Editing a nanobody against the Sutterella UPF0250 protein GBM95_00095

The target, GBM95_00095: MTEAEKKDVVTIDSEVVQDKESEQLKEAVEQSEALMKFPMEFPIKVMGDASPSFPKEIIGITKSHFEDFDEKNVAVTWSRTRKYQCVTITVTARSREQLDDMYRALTACPMVKYAL

The starting nanobody, numbered sequentially rather than by an antibody scheme: EVQLLESGGGLVQPGGSLRLSCAASGFTFLLSAMSWVRQAPGKGPEWVSGINGFGSRTYYADSVKGRFTISRDNSKNTLYLQMNSLRAEDTAVYYCARGDDVDGEPFFDYRGQGTLVTVSS

Computed backbone of the complex, before any changes:
């Protein structure tokens, strides 16, 4: 018996569409901020089309937003078909605004399919 | 131990609505990106929607955009999917998934047992 059934790959067979911040999302983020205790370690998972430059671009954005970022704390993985790379960075976040700015920069990056 | 427990599925007529819930435990929910994944009979899993840890970014598959809304309540460690204007093709087992990297699972390192949604007249 193959292991394919235990290793089913979730397919993204539709265009992934970024939803913009809305008034409802702002209220939810404010409630979540009350649960955050800064400074804190915060992992961010960034997915995009696989290329040699994709992890470098994500690291560059991260360094411009987090002065104490350690480049050695980066994990890079590939999707099963190797069409996509996933870069996981862990940052020391000092405010919700710092994280918001980071997510905006990632979302604006053409190489990024999503940032979670 | 990581646990994800989906609920809220059931039988509904086309055009109807359901709200799915996913109770999470065993990890720091606020720090985790979350997704909904569905698997229709005889098909492979299909990603439906995702949300970042503190809820500021949401993403939807084109097939559900405008009809489904993902949300989370980090004070209750709960993920939600509001499903409106349901269609027969939405019939599937819906899974809550934690979005992290795992070998061979590019976006998800854990998912629950699922809850069945059946849309039928």
């Amino acid at each position: 018996m193959t292991e394919a059934e235990k290793k089913d790959v979730v397919t993204i067979d539709s265009e992934v569409v970024q939803d913009k911040e809305s008034e409802q999302l702002k209220e939810a983020v404010e409630q979540s901020e009350a649960l955050m205790k800064f400074p804190m370690e915060f992992p961010i998972k960034v997915m995009g089309d696989a290329s040699p430059s994709f992890p470098k671009e994500i690291i560059g954005i991260t360094k411009s937003h987090f002065e104490d970022f350690d480049e050695k704390n980066v994990a890079v993985t590939w999707s099963r078909t190797r069409k996509y790379q996933c870069v996981t960075i862990t940052v020391t976040a000092r405010s919700r605004e710092q994280l918001d700015d980071m997510y905006r920069a990632l979302t604006a990056c053409p190489m990024v399919k999503y940032a979670l | 131990e990581v646990q994800l427990l989906e609920s809220g599925g059931g039988l509904v007529q086309p055009g109807g609505s359901l709200r799915l819930s996913c109770a999470a435990s065993g990890f720091t929910f606020l720090l985790s990106a979350m997704s909904w994944v569905r698997q229709a009979p005889g098909k492979g899993p299909e990603w439906v929607s995702g949300i970042n840890g503190f809820g500021s970014r949401t993403y939807y598959a084109d097939s559900v955009k405008g009809r489904f809304t993902i949300s989370r309540d980090n004070s209750k460690n709960t993920l939600y999917l509001q499903m409106n204007s349901l269609r027969a093709e939405d019939t599937a087992v819906y899974y809550c998934a934690r979005g992290d990297d795992v070998d061979g699972e590019p976006f998800f390192d854990y998912r629950g047992q699922g809850t069945l949604v059946t849309v039928s007249s």

Every structure and every effect on binding here is a computational prediction, not a measurement.

Problem. How does the starting design respond to A33W+Y59Q, in CDR1 and CDR2?

Solution. The variant underperforms badly in silico. Binder Ala33 originally rests on target Leu116, while binder Tyr59 contacts target Val16, Gln18, Tyr114 and Leu116 and hydrogen-bonds to the Ala115 backbone. The variant cannot be placed reliably, and neither edit can be blamed alone.

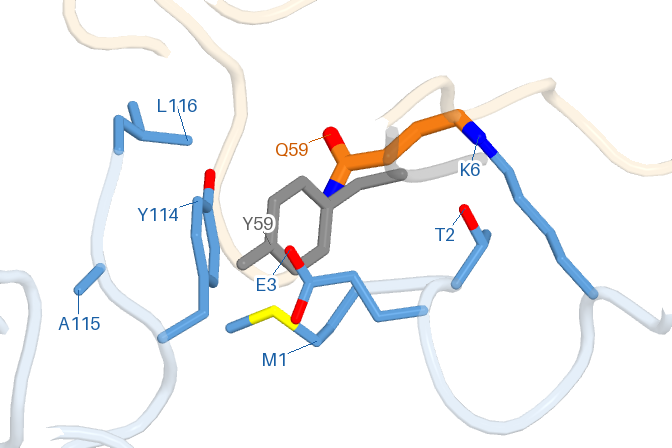
Y59Q near target Tyr114, Ala115 and Leu116, with the old side chain gray, the new one orange and target residues blue. Dashes in these pictures mark polar contacts in a single prediction; the discussion ignores those that don't recur across predictions.

Problem. What does A33E do by itself?

Solution. It also underperforms by a wide margin, leaving no trustworthy pose. Alanine's spot against target Leu116 probably suits a small nonpolar group better than a longer, charged glutamate.

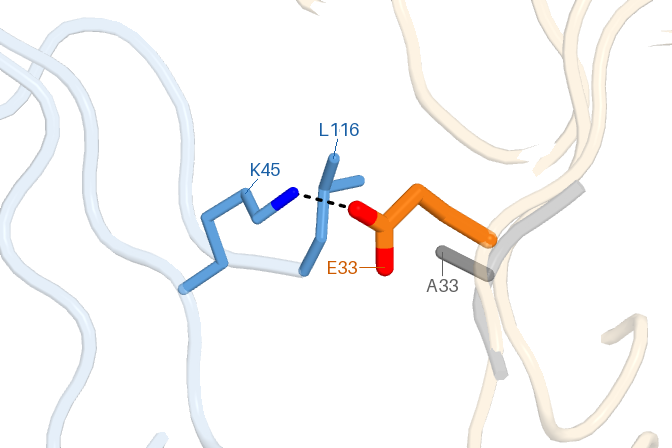
A33E with target Lys45 and Leu116.

Problem. How does N52W, in CDR2, fare?

Solution. This variant heavily underperforms in silico. Binder Asn52 lies against target Tyr103 and Leu116. Tryptophan may fit poorly where a compact amide sat, although its pose is too uncertain to tell.

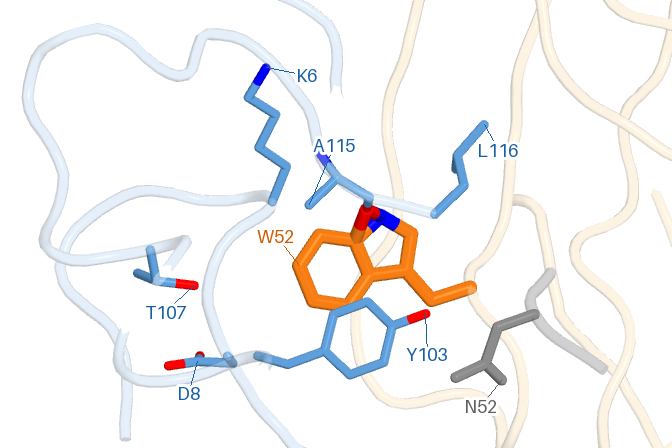
N52W with target Tyr103, Thr107 and Leu116.

Problem. What follows from L30F+R57W, in CDR1 and CDR2?

Solution. The pair underperforms in silico. Beforehand, binder Leu30 touches target Leu35 and Met36, and binder Arg57 leans on target Tyr103, close to the similarly charged Arg104. Either new ring might be too bulky, but there is no dependable pose to explain the loss.

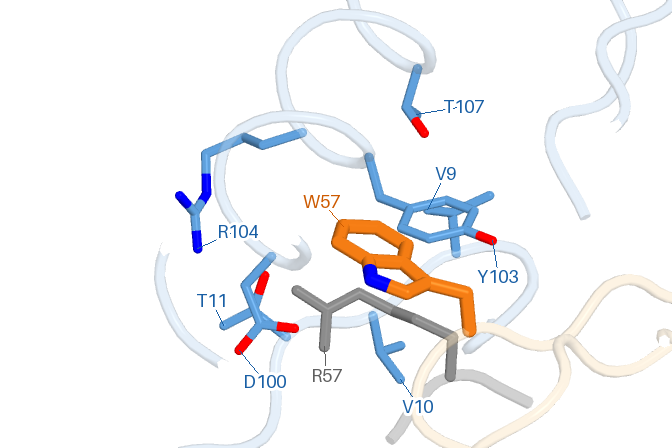
R57W with target Tyr103, Arg104 and Thr107.

Problem. What happens when G55K+G104E replaces glycines in CDR2 and CDR3?

Solution. The variant underperforms the start. Binder position 55 trades glancing contact with target Leu25 and Val29 for equally faint contact with Ser32. Binder Glu104 hydrogen-bonds to target Thr81, where glycine had no steady partner. However, the nanobody shifts, and its Phe54 and Asn74 lose target Val29 and Ser32, respectively, which may outweigh the gains.

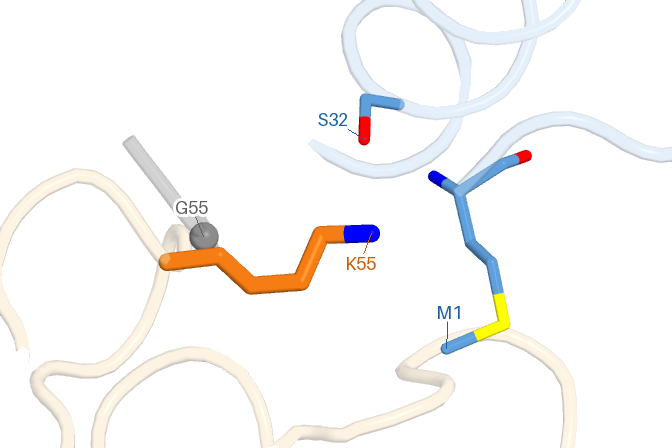
G55K with target Met1 and Ser32.

Problem. How does L31M+P106D, in CDR1 and CDR3, compare with the start?

Solution. It underperforms severely in silico. Binder Leu31 originally sits against target Phe42 and Pro43, and binder Pro106 against target Val9. Trading a rigid proline for a charged aspartate could unsettle CDR3, but with two edits and no reliable pose, the cause stays open.

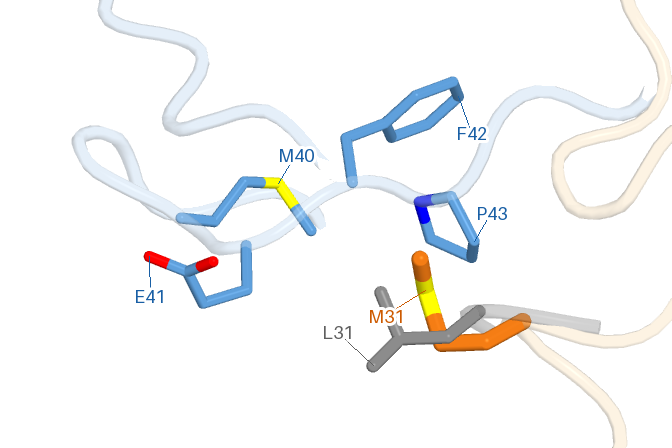
L31M with target Met40, Glu41, Phe42 and Pro43.

Problem. What is the effect of R57I, in CDR2?

Solution. It far outperforms the start in silico and becomes the working design. Isoleucine keeps the contact with target Tyr103 while removing a positive charge beside target Arg104, which probably relieves repulsion. The pose adjusts, and binder Asp103 gains a hydrogen bond to target Thr81. Tryptophan removes the same charge, so its bulk or the accompanying L30F may mask that benefit.

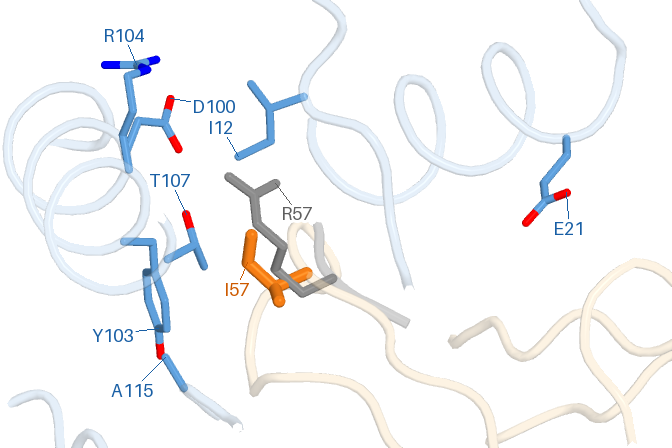
R57I with target Tyr103, Arg104 and Thr107.

Problem. With R57I in place, what does L31Q do in CDR1?

Solution. It roughly ties the working design and is not kept. Leucine's nonpolar contacts with target Phe42 and Pro43 give way to a contact with Met40 and a hydrogen bond to the Glu41 backbone. Meanwhile the nanobody moves, and its Asp100 loses a salt bridge to target Lys45. Gains and losses may cancel.

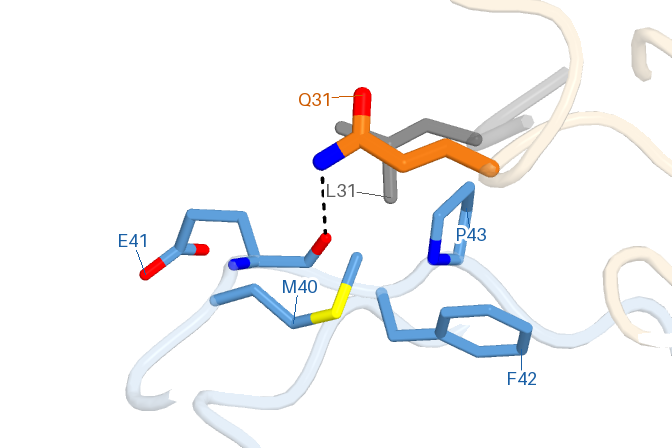
L31Q with target Met40, Glu41, Phe42 and Pro43.

Problem. Where does T58Q, in CDR2, leave the design?

Solution. The variant is about level in silico, so threonine stays. Binder Thr58 only grazes target Leu25, whereas the longer glutamine rests against it. That modest gain may be offset as the pose shifts and binder Asp100 loses its packing against target Lys45.

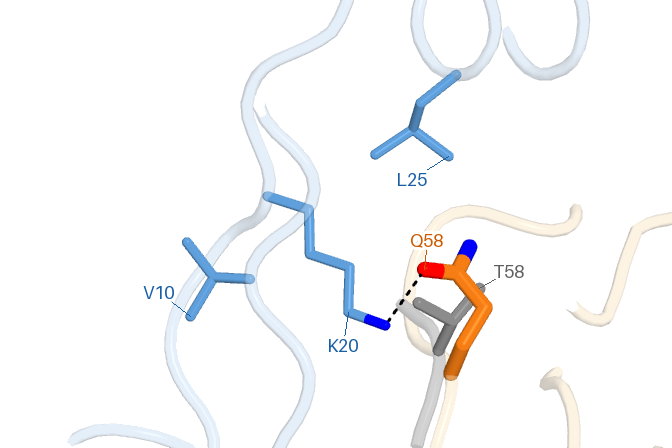
T58Q with target Val10, Lys20 and Leu25.

Problem. What comes of G53R+G55A, both in CDR2?

Solution. This pair greatly underperforms the working design. Both glycines have only faint contacts, position 53 with target Phe42 and position 55 with Leu25 and Val29. Binder Arg53 now lies on target Phe42 and Pro43 and hydrogen-bonds to the latter's backbone, while binder Ala55 meets target Ala28. But the nanobody is displaced, separating its Leu31 from target Pro43 and its Tyr59 from target Leu116. One or both glycines may provide room or a backbone shape that the loop needs.

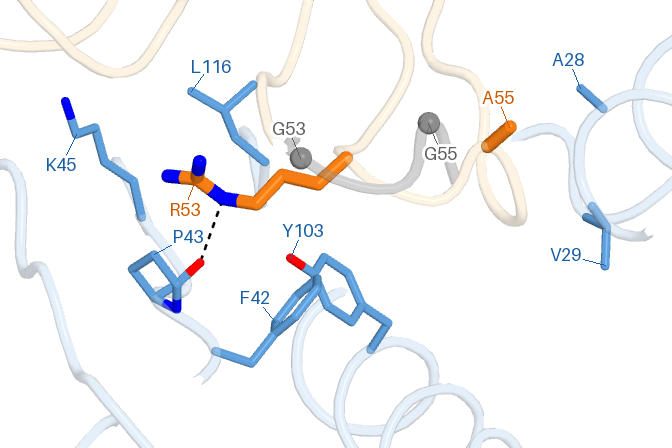
G53R+G55A with target Ala28, Val29, Phe42 and Pro43.

Problem. How does E105Q, in CDR3, perform?

Solution. It is on a par with the working design and is set aside. Binder Glu105 rests against target Arg80, but the neutral glutamine finds no lasting partner. The pose moves, and other contacts lapse, including that of binder Val102 with target Met47. The contacts do not explain why these losses cost so little.

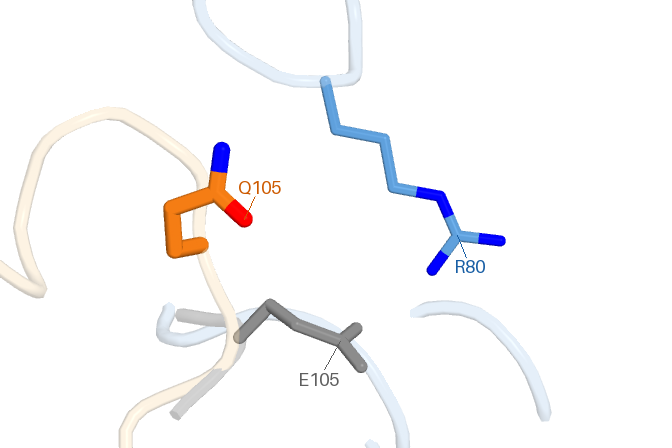
E105Q with target Arg80.

Problem. What does N52L do in CDR2?

Solution. In silico, it underperforms by a long way and yields no credible pose. Leucine is close to asparagine in size, so bulk alone is an unlikely explanation. Taken with N52W, this suggests that the amide's shape or polarity matters beside target Tyr103 and Leu116, even though those neighbours are largely nonpolar.

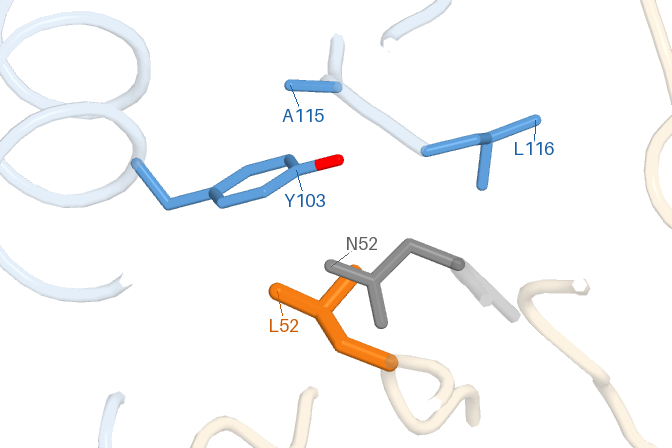
N52L with target Tyr103, Ala115 and Leu116.

Problem. What is the result of D100A+E105D, both in CDR3?

Solution. The variant outperforms in silico, and both edits join R57I in the working design. Binder Ala100 keeps aspartate's contact with target Met47 but gives up Leu116 and the salt bridge to Lys45. Where glutamate leaned on target Arg80, the shorter binder Asp105 hydrogen-bonds to target Ser79, Thr81 and the Arg80 backbone, and touches Tyr84. Binder Asp103 switches its hydrogen bonding from target Ser79 and Thr81 to Tyr84, and binder Phe107 gains target Met47. A short carboxylate seems well matched to this hydroxyl-bearing target loop, though either edit could drive the improvement.

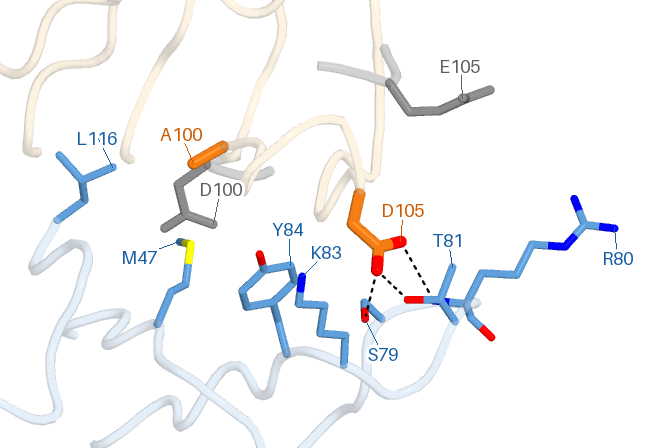
D100A+E105D with target Met47, Ser79, Arg80, Thr81 and Tyr84, the old binder overlaid on the new pose.

Problem. How does the working design take G55Y+Y59H, in CDR2?

Solution. The result underperforms sharply. Binder Tyr55 reaches target Val10, Ile12 and Val29 and hydrogen-bonds to target Asp100, where glycine only brushed the surface. Binder His59, however, touches just target Val9, abandoning tyrosine's hold on Tyr114, Leu116 and the Ala115 backbone. In the altered pose, binder Trp47 also loses target Tyr114, and binder Asn52 loses target Tyr103 and Leu116. Slipping off the target's C-terminal end probably costs more than the new contacts repay, whichever edit causes it.

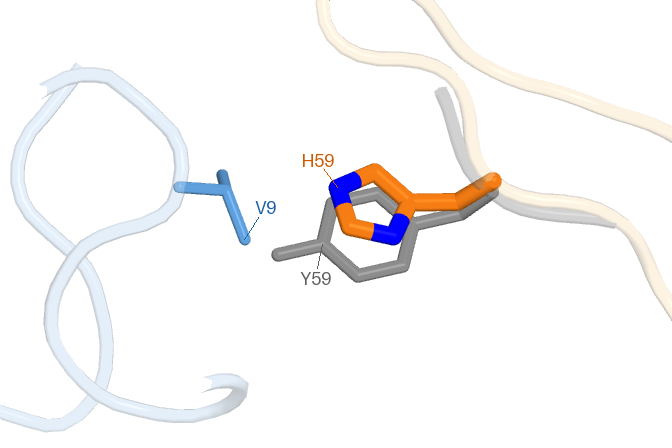
Y59H with target Val9, the old binder overlaid on the new pose.

Problem. What happens with L31Q+D101S, in CDR1 and CDR3?

Solution. It outperforms the working design in silico, and both edits are carried forward. Binder Gln31 gives up leucine's contact with target Phe42, keeps Pro43 and hydrogen-bonds to the Glu41 backbone, a natural partner for an amide. Binder position 101 only skims target Tyr114 before and after, and binder Asp105 loses its bond to the target Arg80 backbone. Since L31Q alone is neutral in the earlier design, the gain may come from D101S, from the pairing, or from glutamine fitting better alongside the edited CDR3.

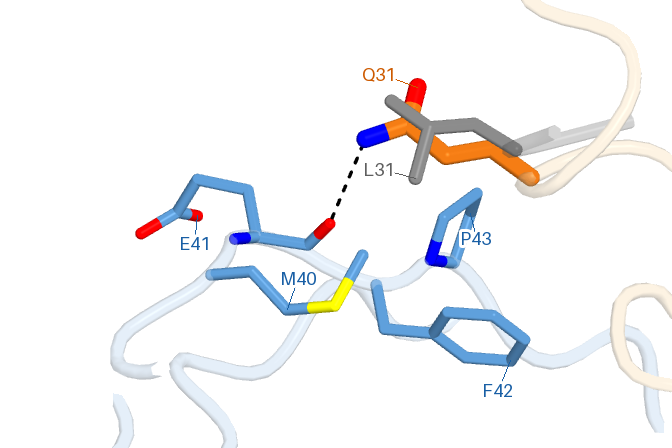
L31Q beside target Met40, Glu41, Phe42 and Pro43.

Problem. How does N52L+F107Y, in CDR2 and CDR3, turn out?

Solution. The variant falls far short, underperforming the working design in silico. Binder Leu52 still touches target Tyr103 and Leu116. Binder Phe107 nestles among target Met47, Trp78, Ser79, Tyr84, Gln85 and Cys86, but tyrosine retains only Met47 as the pose shifts. The added hydroxyl may not fit there, yet N52L is very damaging by itself, so F107Y cannot be judged separately.

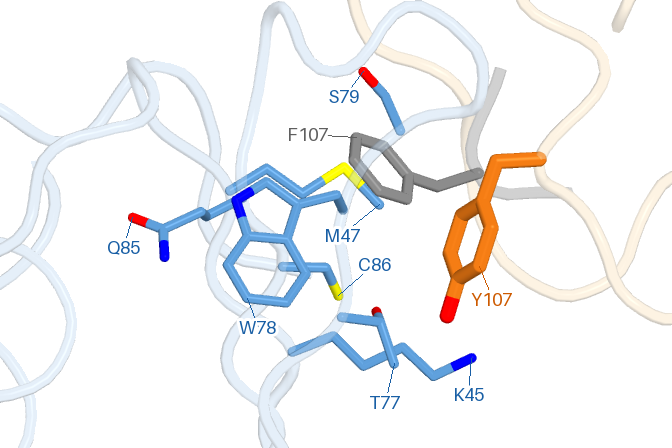
F107Y with target Met47, Trp78, Ser79, Gln85 and Cys86.

The best design overall is L31Q+R57I+D100A+D101S+E105D, which far outperforms the start in silico and has a confidently predicted interface.

Its sequence: EVQLLESGGGLVQPGGSLRLSCAASGFTFLQSAMSWVRQAPGKGPEWVSGINGFGSITYYADSVKGRFTISRDNSKNTLYLQMNSLRAEDTAVYYCARGASVDGDPFFDYRGQGTLVTVSS

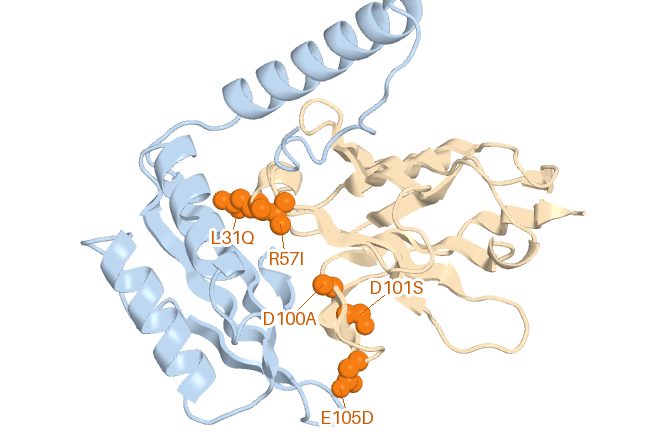
The whole final complex, with the target pale blue, the binder pale orange and the side chains that differ from the start as orange spheres.

The predictions favor a binder whose CDR2 holds the target's Tyr103 helix and C-terminal end. That means a compact amide at binder position 52, an uncharged aliphatic side chain at 57 near target Arg104, and tyrosine at 59 against target Tyr114 through Leu116. Binder Phe54, never edited, adds broad nonpolar contact with target Met36, Phe42, Arg96, Leu99 and Tyr103.

In CDR1, the favored design has leucine at 30, a small nonpolar residue at 33 and glutamine at 31, where leucine also serves. In CDR3, it places Ala100, Val102 and Phe107 against target Met47, carries a neutral serine at 101, and offers short carboxylates at 103 and 105 to the hydroxyls of target Ser79, Thr81 and Tyr84. The salt bridge to target Lys45 appears dispensable.

The predictions disfavor glutamate at binder position 33, hydrophobic replacements at 52 and arginine at 57. Variants that replace binder Gly53, Gly55 or Tyr59 also underperform, though always with a second edit present. New contacts tend not to pay when they pull the nanobody away from target Leu116 and its neighbours.